Target, major tail protein: MAASAVFSEYELRRMAIKFASEETATEASCVGSCSEEMDVRKVVKKCRGIEVKTRVKGSGTGKLSISMHVPKDTYDGMFGMRVEGLIDGVRAYGQSSTHPEFCITQEVYDEDGNKKYKAYPRCIMESGVSRSIENGAEEVKEVDLEISVMPDDYGQGMYEALDSELKEDTVKQNWMSKFDPDTMYTSLSHA

Starting design, a 66-residue minibinder: GEEEDERLYELYKEKYEAFLDFIEENRGSLSPEEKAAAKEYRRYYSYLYVYYYYYREKYRELRRRQ

The predicted pose of the binder on its target:
């Protein structure tokens, strides 16, 4: 099969979320849907007020819209619900709940079972706490999360790699558990 | 309010994009200190841009429901 074959993101099989305070990410794979929209910007060069060149580039910002069942501790973290001064076991959401930044990593597959790794190293909850209860419903409702993607220290909002093209076994092994943007670059790029 | 949030969105969008243009134009000539400052600047203004983008979209969504 040619290396230029189409890869259609068909199924998200694994997802993990990592806060800066954690050594390793927490699995959060009960995802019903995920959509990605990465932003662009136009770079316009003018000469005497007249447009002479336009380029379109990514800006490093974007949005993820995810519907899923979120682990309780992960949800509490994303919305800053562990407010200082609460008695043990109590969570709150209010004026002191600052949404922290977190990293999202994913394993995505096409319809033929080919794997792609994805990472969004610098995310923040865009929406507030939004949950609903429907007594008597046949299915437990997923929560809808609106997540903003921001650029990392390298200016990237997202990294991805096909499993078939990524040769670094250590990077593959650590992608989901402890993703590090530094490992995406050669040693010369670090300088 | 809506008017102030829209103004702040436009302000931080402008600052963030101007910063990106500056970095692109000067990529090979920044000192280590300037590179460190650029990372802090990018982190700060991308956050504010995203924050006020959210409120602008909320107001636009509400207007569409009228």
């Amino acid at each position: 099969m040619a290396a230029s074959a189409v890869f259609s993101e068909y199924e998200l099989r694994r997802m993990a979320i990592k806060f800066a305070s954690e050594e390793t990410a927490t699995e959060a794979s009960c995802v019903g849907s995920c959509s990605e929209e990465m932003d662009v910007r136009k770079v316009v060069k003018k000469c005497r007020g007249i447009e002479v060149k336009t380029r379109v580039k990514g800006s490093g910002t974007g949005k993820l819209s995810i519907s899923m069942h979120v682990p309780k501790d992960t949800y509490d973290g994303m919305f800053g619900m562990r407010v200082e001064g609460l008695i043990d076991g109590v969570r709150a959401y209010g004026q002191s709940s600052t949404h922290p930044e977190f990293c999202i990593t994913q394993e995505v597959y096409d319809e033929d079972g080919n794997k792609k790794y994805k990472a969004y190293p610098r995310c923040i909850m865009e929406s507030g706490v939004s949950r609903s209860i429907e007594n008597g419903a046949e299915e437990v409702k997923e929560v809808d999360l609106e997540i903003s993607v921001m650029p990392d220290d390298y200016g990237q909002g997202m990294y991805e790699a096909l499993d078939s093209e990524l040769k670094e076994d250590t990077v593959k092994q650590n992608w989901m558990s402890k993703f590090d943007p530094d490992t995406m670059y050669t040693s010369l790029s670090h300088a | 309010g809506e008017e102030e949030d829209e103004r702040l969105y436009e302000l931080y969008k402008e600052k963030y994009e101007a910063f990106l243009d500056f970095i692109e134009e000067n990529r090979g000539s920044l000192s280590p200190e300037e590179k460190a400052a650029a990372k802090e600047y990018r982190r700060y203004y991308s956050y504010l841009y995203v924050y006020y983008y959210y409120y602008r979209e909320k107001y636009r969504e509400l207007r569409r429901r009228q």

The site combined target strands carrying Arg41, Lys57, Arg122, Ile124, Glu146, Ser148 and Met150 with loops carrying Asp39, Ser59, Thr61, Glu101, Glu126, Ser127 and Pro151 to Gly155. The binder's first helix lay against the basic patch at Arg41 and Lys57, while its second crossed the nonpolar surface around Met150 and Pro151. All structures and binding effects described here were predicted by a model, and experiments might show something different.

The first mutant, Asp5→Val, was predicted to strengthen binding and became the current lead. Neither side chain, near the beginning of helix 1, made a steady contact with the target, so the interface did not explain the gain.

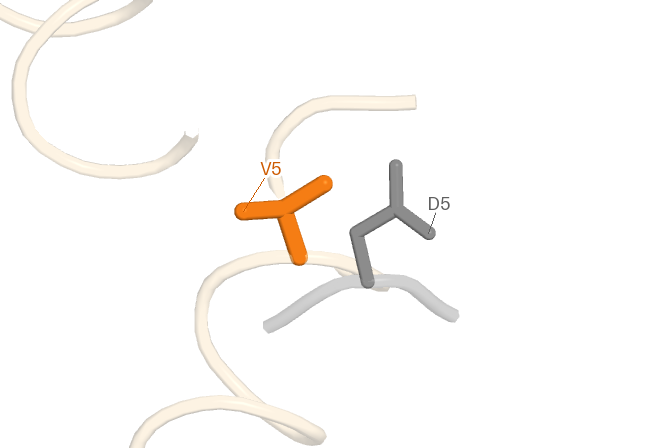
Asp5→Val, with the old side chain gray and the new one orange; target residues, blue in close-ups, were too distant to be drawn here. In every panel, a dashed line is a polar contact in that particular model; some don't hold up in repeat predictions, and the text doesn't count them.

With Tyr53→Arg in helix 2, predicted affinity increased again, and the change was kept. The tyrosine had no steady partner, whereas arginine formed a salt bridge with target Asp39 and a hydrogen bond to the backbone of Gly62. A long, positively charged side chain can reach such groups, but this comparison could not separate the value of the new contacts from that of removing the tyrosine.

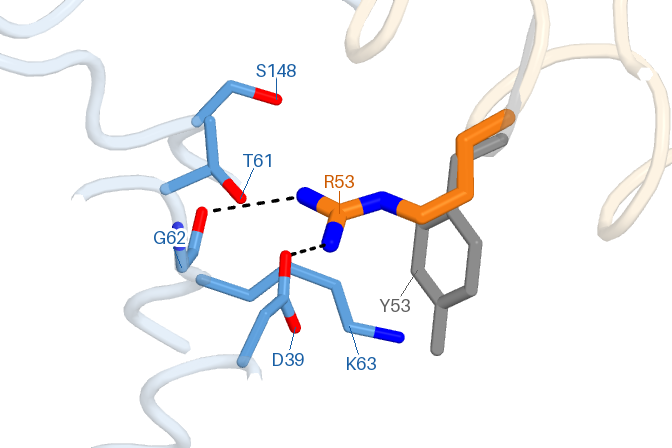
Tyr53→Arg beside target Asp39, Thr61, Gly62, Lys63 and Ser148.

Phe19→Val, Ala36→Glu and Tyr51→Lys together were predicted to strengthen binding, and all three entered the current lead. Positions 19 in helix 1 and 36 in helix 2 had no steady target contact before or after, and position 51 only grazed target Glu126 with either residue. Elsewhere, binder Tyr16 gained contact with target Pro151, and binder Ser46 with target Met150. The helices may have settled more closely onto this nonpolar patch, although no single change could be credited.

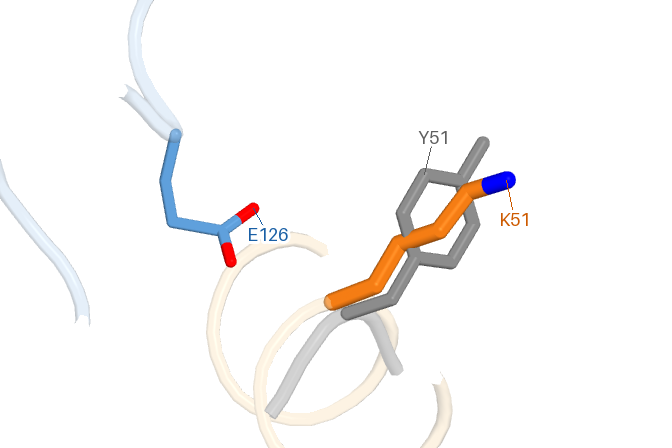
Tyr51→Lys near target Glu126.

Predicted affinity decreased sharply with Leu20→Trp, Glu24→Trp and Tyr54→Asn, and the current lead was retained. In helix 1, Trp20 rested against target Arg41 and Ser59 as leucine had, but Trp24 gave up the glutamate's salt bridges to target Arg41 and Lys57. In helix 2, Asn54 still touched target Glu126 and gained a hydrogen bond to Ser148, but no longer reached Ser127 or Glu146. Binder Arg42, Ser46 and Val50 also lost some packing. Lost charge pairing and reduced surface coverage were both plausible causes.

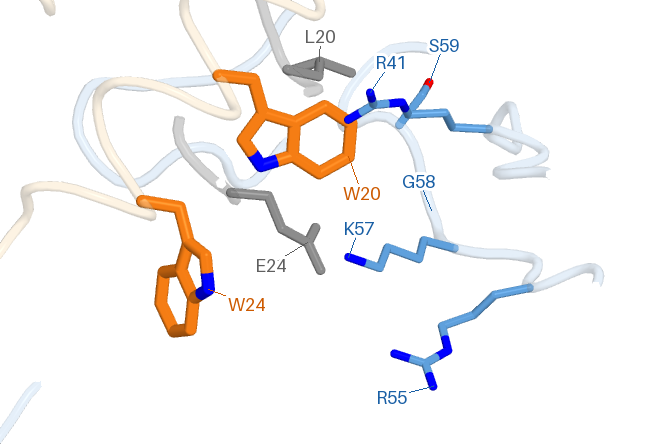
Leu20→Trp and Glu24→Trp with target Arg41, Arg55, Lys57, Gly58 and Ser59.

Tyr54→Leu alone was predicted to weaken binding and was not kept. Leucine preserved the contacts with target Glu126 and Ser127 but lost that with Glu146, while binder Val50 newly touched target Glu126. The longer, hydroxyl-bearing tyrosine probably suited this polar surface better than a purely aliphatic side chain.

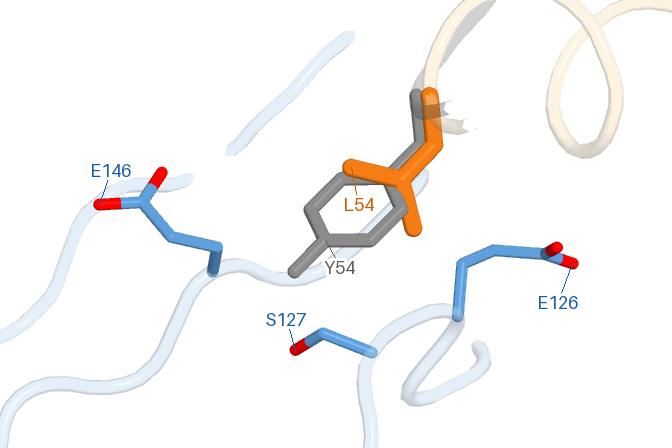
Tyr54→Leu with target Glu126, Ser127 and Glu146.

Combining Arg42→Tyr, Val50→Ala and Tyr54→Phe in helix 2 greatly decreased predicted affinity, and the mutant was set aside. Arg42 had lain against target Pro151 and Gly155 and hydrogen-bonded to the Asp153 backbone; tyrosine lay against Pro151 and Asp152 and bonded to the backbones of Asp152 and Gly155. The small Ala50 retained target Met150 but lost Thr61 and Ser148, and Phe54 lost target Glu146. Binder Tyr16, Leu20 and Ser46 also shed contacts, although Arg53 gained some. Poorer filling of the interface may have contributed, but the changes could not be weighed separately.

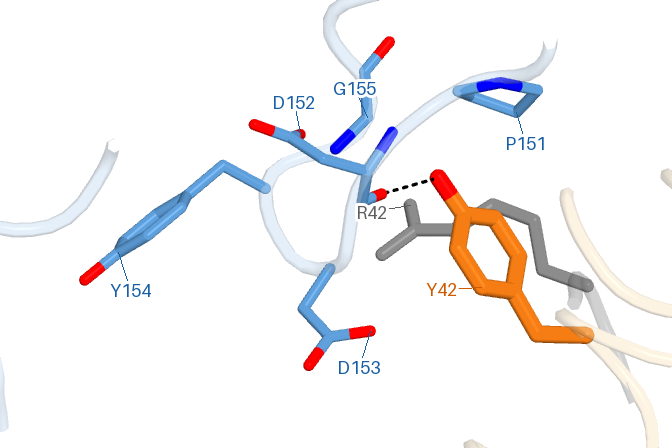
Arg42→Tyr beside the target segment from Pro151 to Gly155.

Lys58→Arg left predicted affinity essentially unchanged, and lysine stayed. This helix 2 lysine formed a salt bridge with target Glu146, whereas arginine, despite its equal charge, found no steady partner. Binder Glu24 gained packing against target Lys57. The bridge to Glu146 apparently contributed little, or its loss was offset.

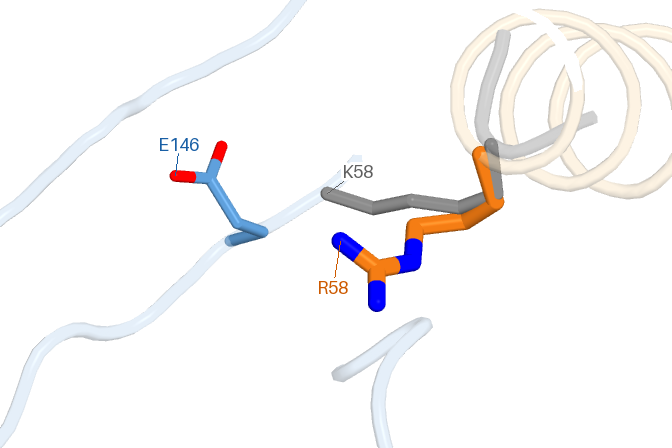
Lys58→Arg near target Glu146.

The Arg53→Asn mutant was predicted to bind about as well as the current lead, which it did not replace. Asparagine lost both the salt bridge to target Asp39 and the hydrogen bond to the Gly62 backbone. The earlier gain at this position may therefore have owed more to removing tyrosine than to the arginine's contacts.

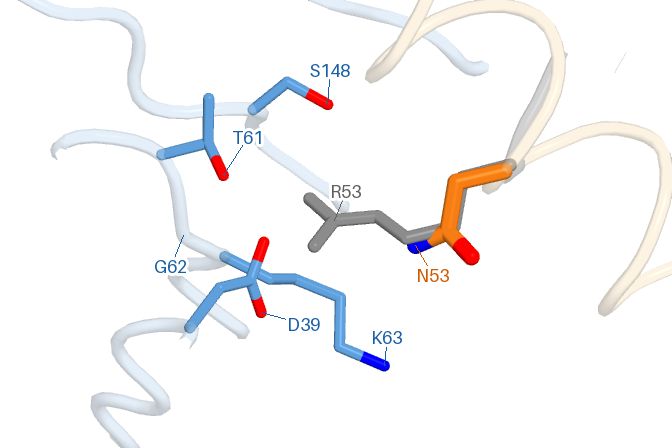
Arg53→Asn with target Asp39, Thr61, Gly62, Lys63 and Ser148.

Tyr49→Leu likewise made little difference to predicted binding and was not adopted. The helix 2 tyrosine had leaned on target Thr61, while leucine made no lasting contact, and binder Tyr54 also lost touch with target Glu146. The ring at position 49 thus seemed dispensable, and loss of the Glu146 contact alone seemed insufficient to explain the cost of leucine at position 54.

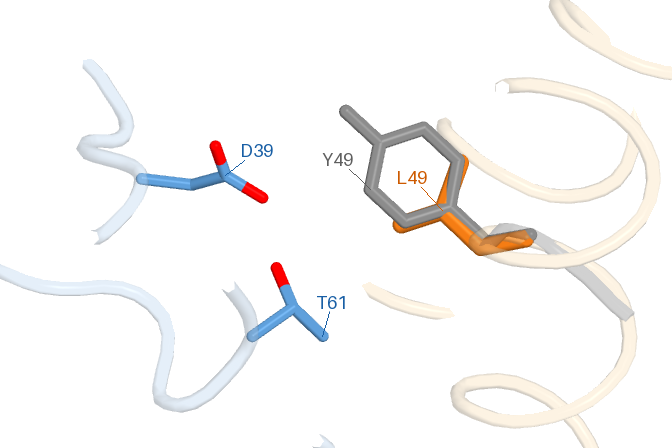
Tyr49→Leu beside target Asp39 and Thr61.

Leu20→Trp, Ser46→Met and Arg53→Asp were together predicted to weaken binding greatly and were discarded. The mutant could not be placed reliably on the target, so its contacts were unknown. In the current lead, Leu20 touched target Arg41 and Ser59, Ser46 hydrogen-bonded to target Arg122 beside Met150 and Pro151, and Arg53 paired with target Asp39. Added bulk at positions 20 and 46, or a negative charge facing Asp39, could have disrupted the fit.

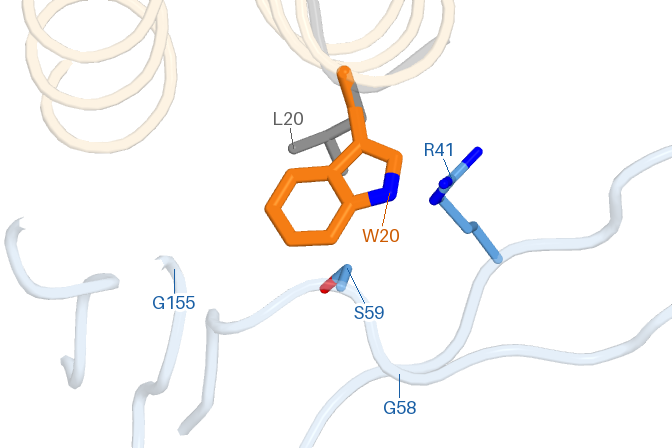
Leu20→Trp, with the mutant laid onto the current lead's pose, near target Arg41, Gly58, Ser59 and Gly155.

For Glu24→Trp, Val50→Ile and Lys58→Tyr, the decrease in predicted affinity was large, and none was carried forward. Trp24 merely brushed target Lys57, where glutamate had paired with Arg41 and Lys57. Ile50 kept the valine's contacts with target Thr61, Ser148 and Met150 and added Glu126, while Tyr58 lost the bridge to target Glu146. Binder Ser46 and Tyr54 also lost packing. Because the bridge from position 58 had appeared dispensable, removal of the acid at position 24 was a likely contributor, though it was not isolated.

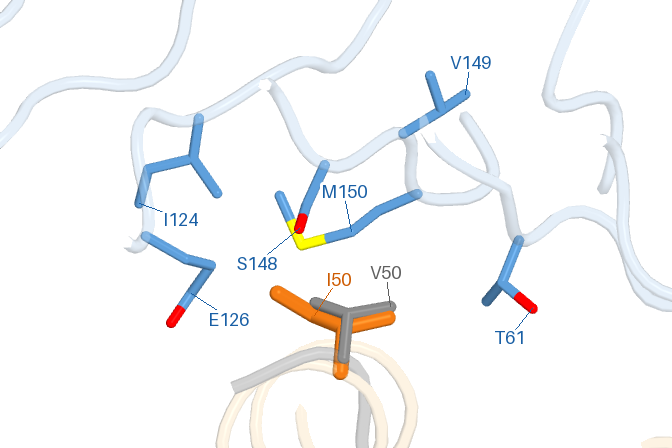
Val50→Ile among target Thr61, Ile124, Glu126, Ser148, Val149 and Met150.

A mutant carrying Val19→Phe, Ser46→Thr and Lys58→Arg had lower predicted affinity, so the current lead stood. The restored Phe19 still had no steady target contact, and Arg58 again failed to pair with target Glu146. Thr46 kept the hydrogen bond to target Arg122 and the contact with Pro151, but touched Thr61 instead of Met150. Binder Tyr16 lost contact with target Thr61 and Pro151, as did binder Tyr54 with target Glu146. The threonine's extra methyl group may have displaced Tyr16, although the reversion at position 19 could also have mattered.

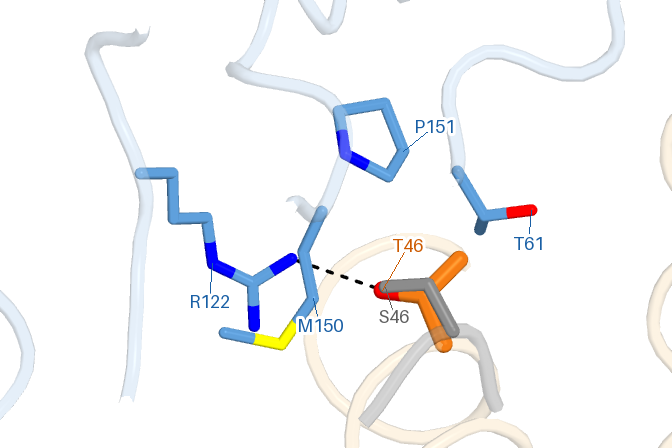
Ser46→Thr with target Thr61, Arg122, Met150 and Pro151.

Tyr16→Leu, Tyr47→Ile and Tyr54→Phe, made together, were predicted to weaken binding severely and were not retained. No dependable binding arrangement emerged. In the current lead, Tyr16 hydrogen-bonded to the backbone of target Ser59 and lay against Thr61 and Pro151, Tyr47 covered target Ile124 and Met150, and Tyr54 spanned target Glu126, Ser127 and Glu146. The changes removed each hydroxyl and, at positions 16 and 47, the flat ring as well, suggesting that these tyrosines mattered as a group.

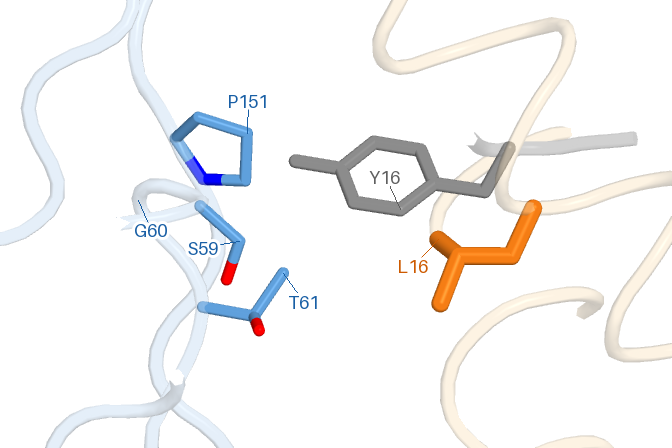
Tyr16→Leu with target Ser59, Gly60, Thr61 and Pro151.

After Arg43→Gln in helix 2, predicted affinity stayed about level, and arginine was kept. Glutamine lost the salt bridges to target Glu101 and Asp153 but preserved the backbone hydrogen bond and packing with target Arg122. It also removed a positive charge close to that arginine, so relief of repulsion may have balanced the lost attraction.

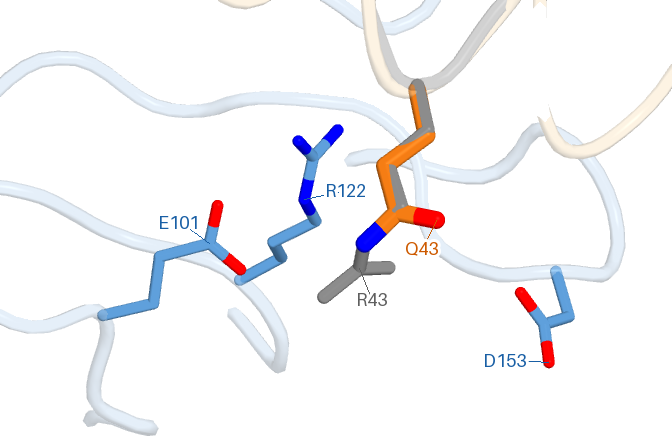
Arg43→Gln among target Glu101, Arg122 and Asp153.

Ser46→Met on its own was predicted to weaken binding greatly and was rejected. Methionine still touched target Met150 and Pro151 but lacked the serine's hydrogen bond to Arg122. Binder Tyr16 and Arg42 lost contact with target Pro151, and binder Arg43 lost its backbone hydrogen bond to target Arg122. New hydrogen bonds from binder Tyr47 to target Glu101 and from binder Tyr49 to target Asp39 did not compensate. The longer side chain probably pushed its neighbours out of place where helix 2 approached the target closely.

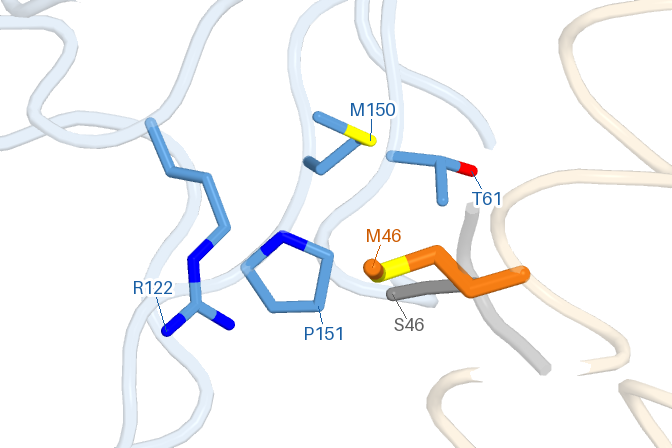
Ser46→Met with target Thr61, Arg122, Met150 and Pro151.

The best design in the series carried Asp5→Val, Phe19→Val, Ala36→Glu, Tyr51→Lys and Tyr53→Arg. Its predicted affinity was far higher than that of the starting design, and its interface was modelled with confidence.

Final sequence: GEEEVERLYELYKEKYEAVLDFIEENRGSLSPEEKEAAKEYRRYYSYLYVKYRYYREKYRELRRRQ

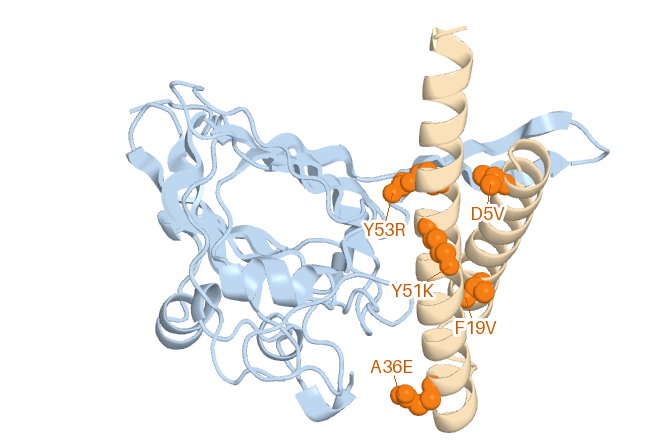
The whole final complex, with the target pale blue, the binder pale orange and the side chains that differ from the start as orange spheres.

Overall, the predictions favored a small hydrogen-bonding serine at binder position 46, facing target Arg122, Met150 and Pro151, and tyrosine at position 54 over target Glu126 and Ser127. Single changes supported both preferences. Combined changes suggested, less directly, keeping tyrosines at 16 and 47 against the nonpolar patch, valine at 50, arginine at 42 along the target's Pro151 loop, and leucine at 20 with glutamate at 24 beside target Arg41 and Lys57. Binder positions 43, 49, 53 and 58 each tolerated a change that removed contacts, although arginine was preferred to tyrosine at 53. Val5 and the combination of Val19, Glu36 and Lys51 were also favored despite little or no direct contact. The predictions argued against bulk at position 46, leucine at 54, and combinations that replaced the acid at 24 with tryptophan or stripped away the interface tyrosines.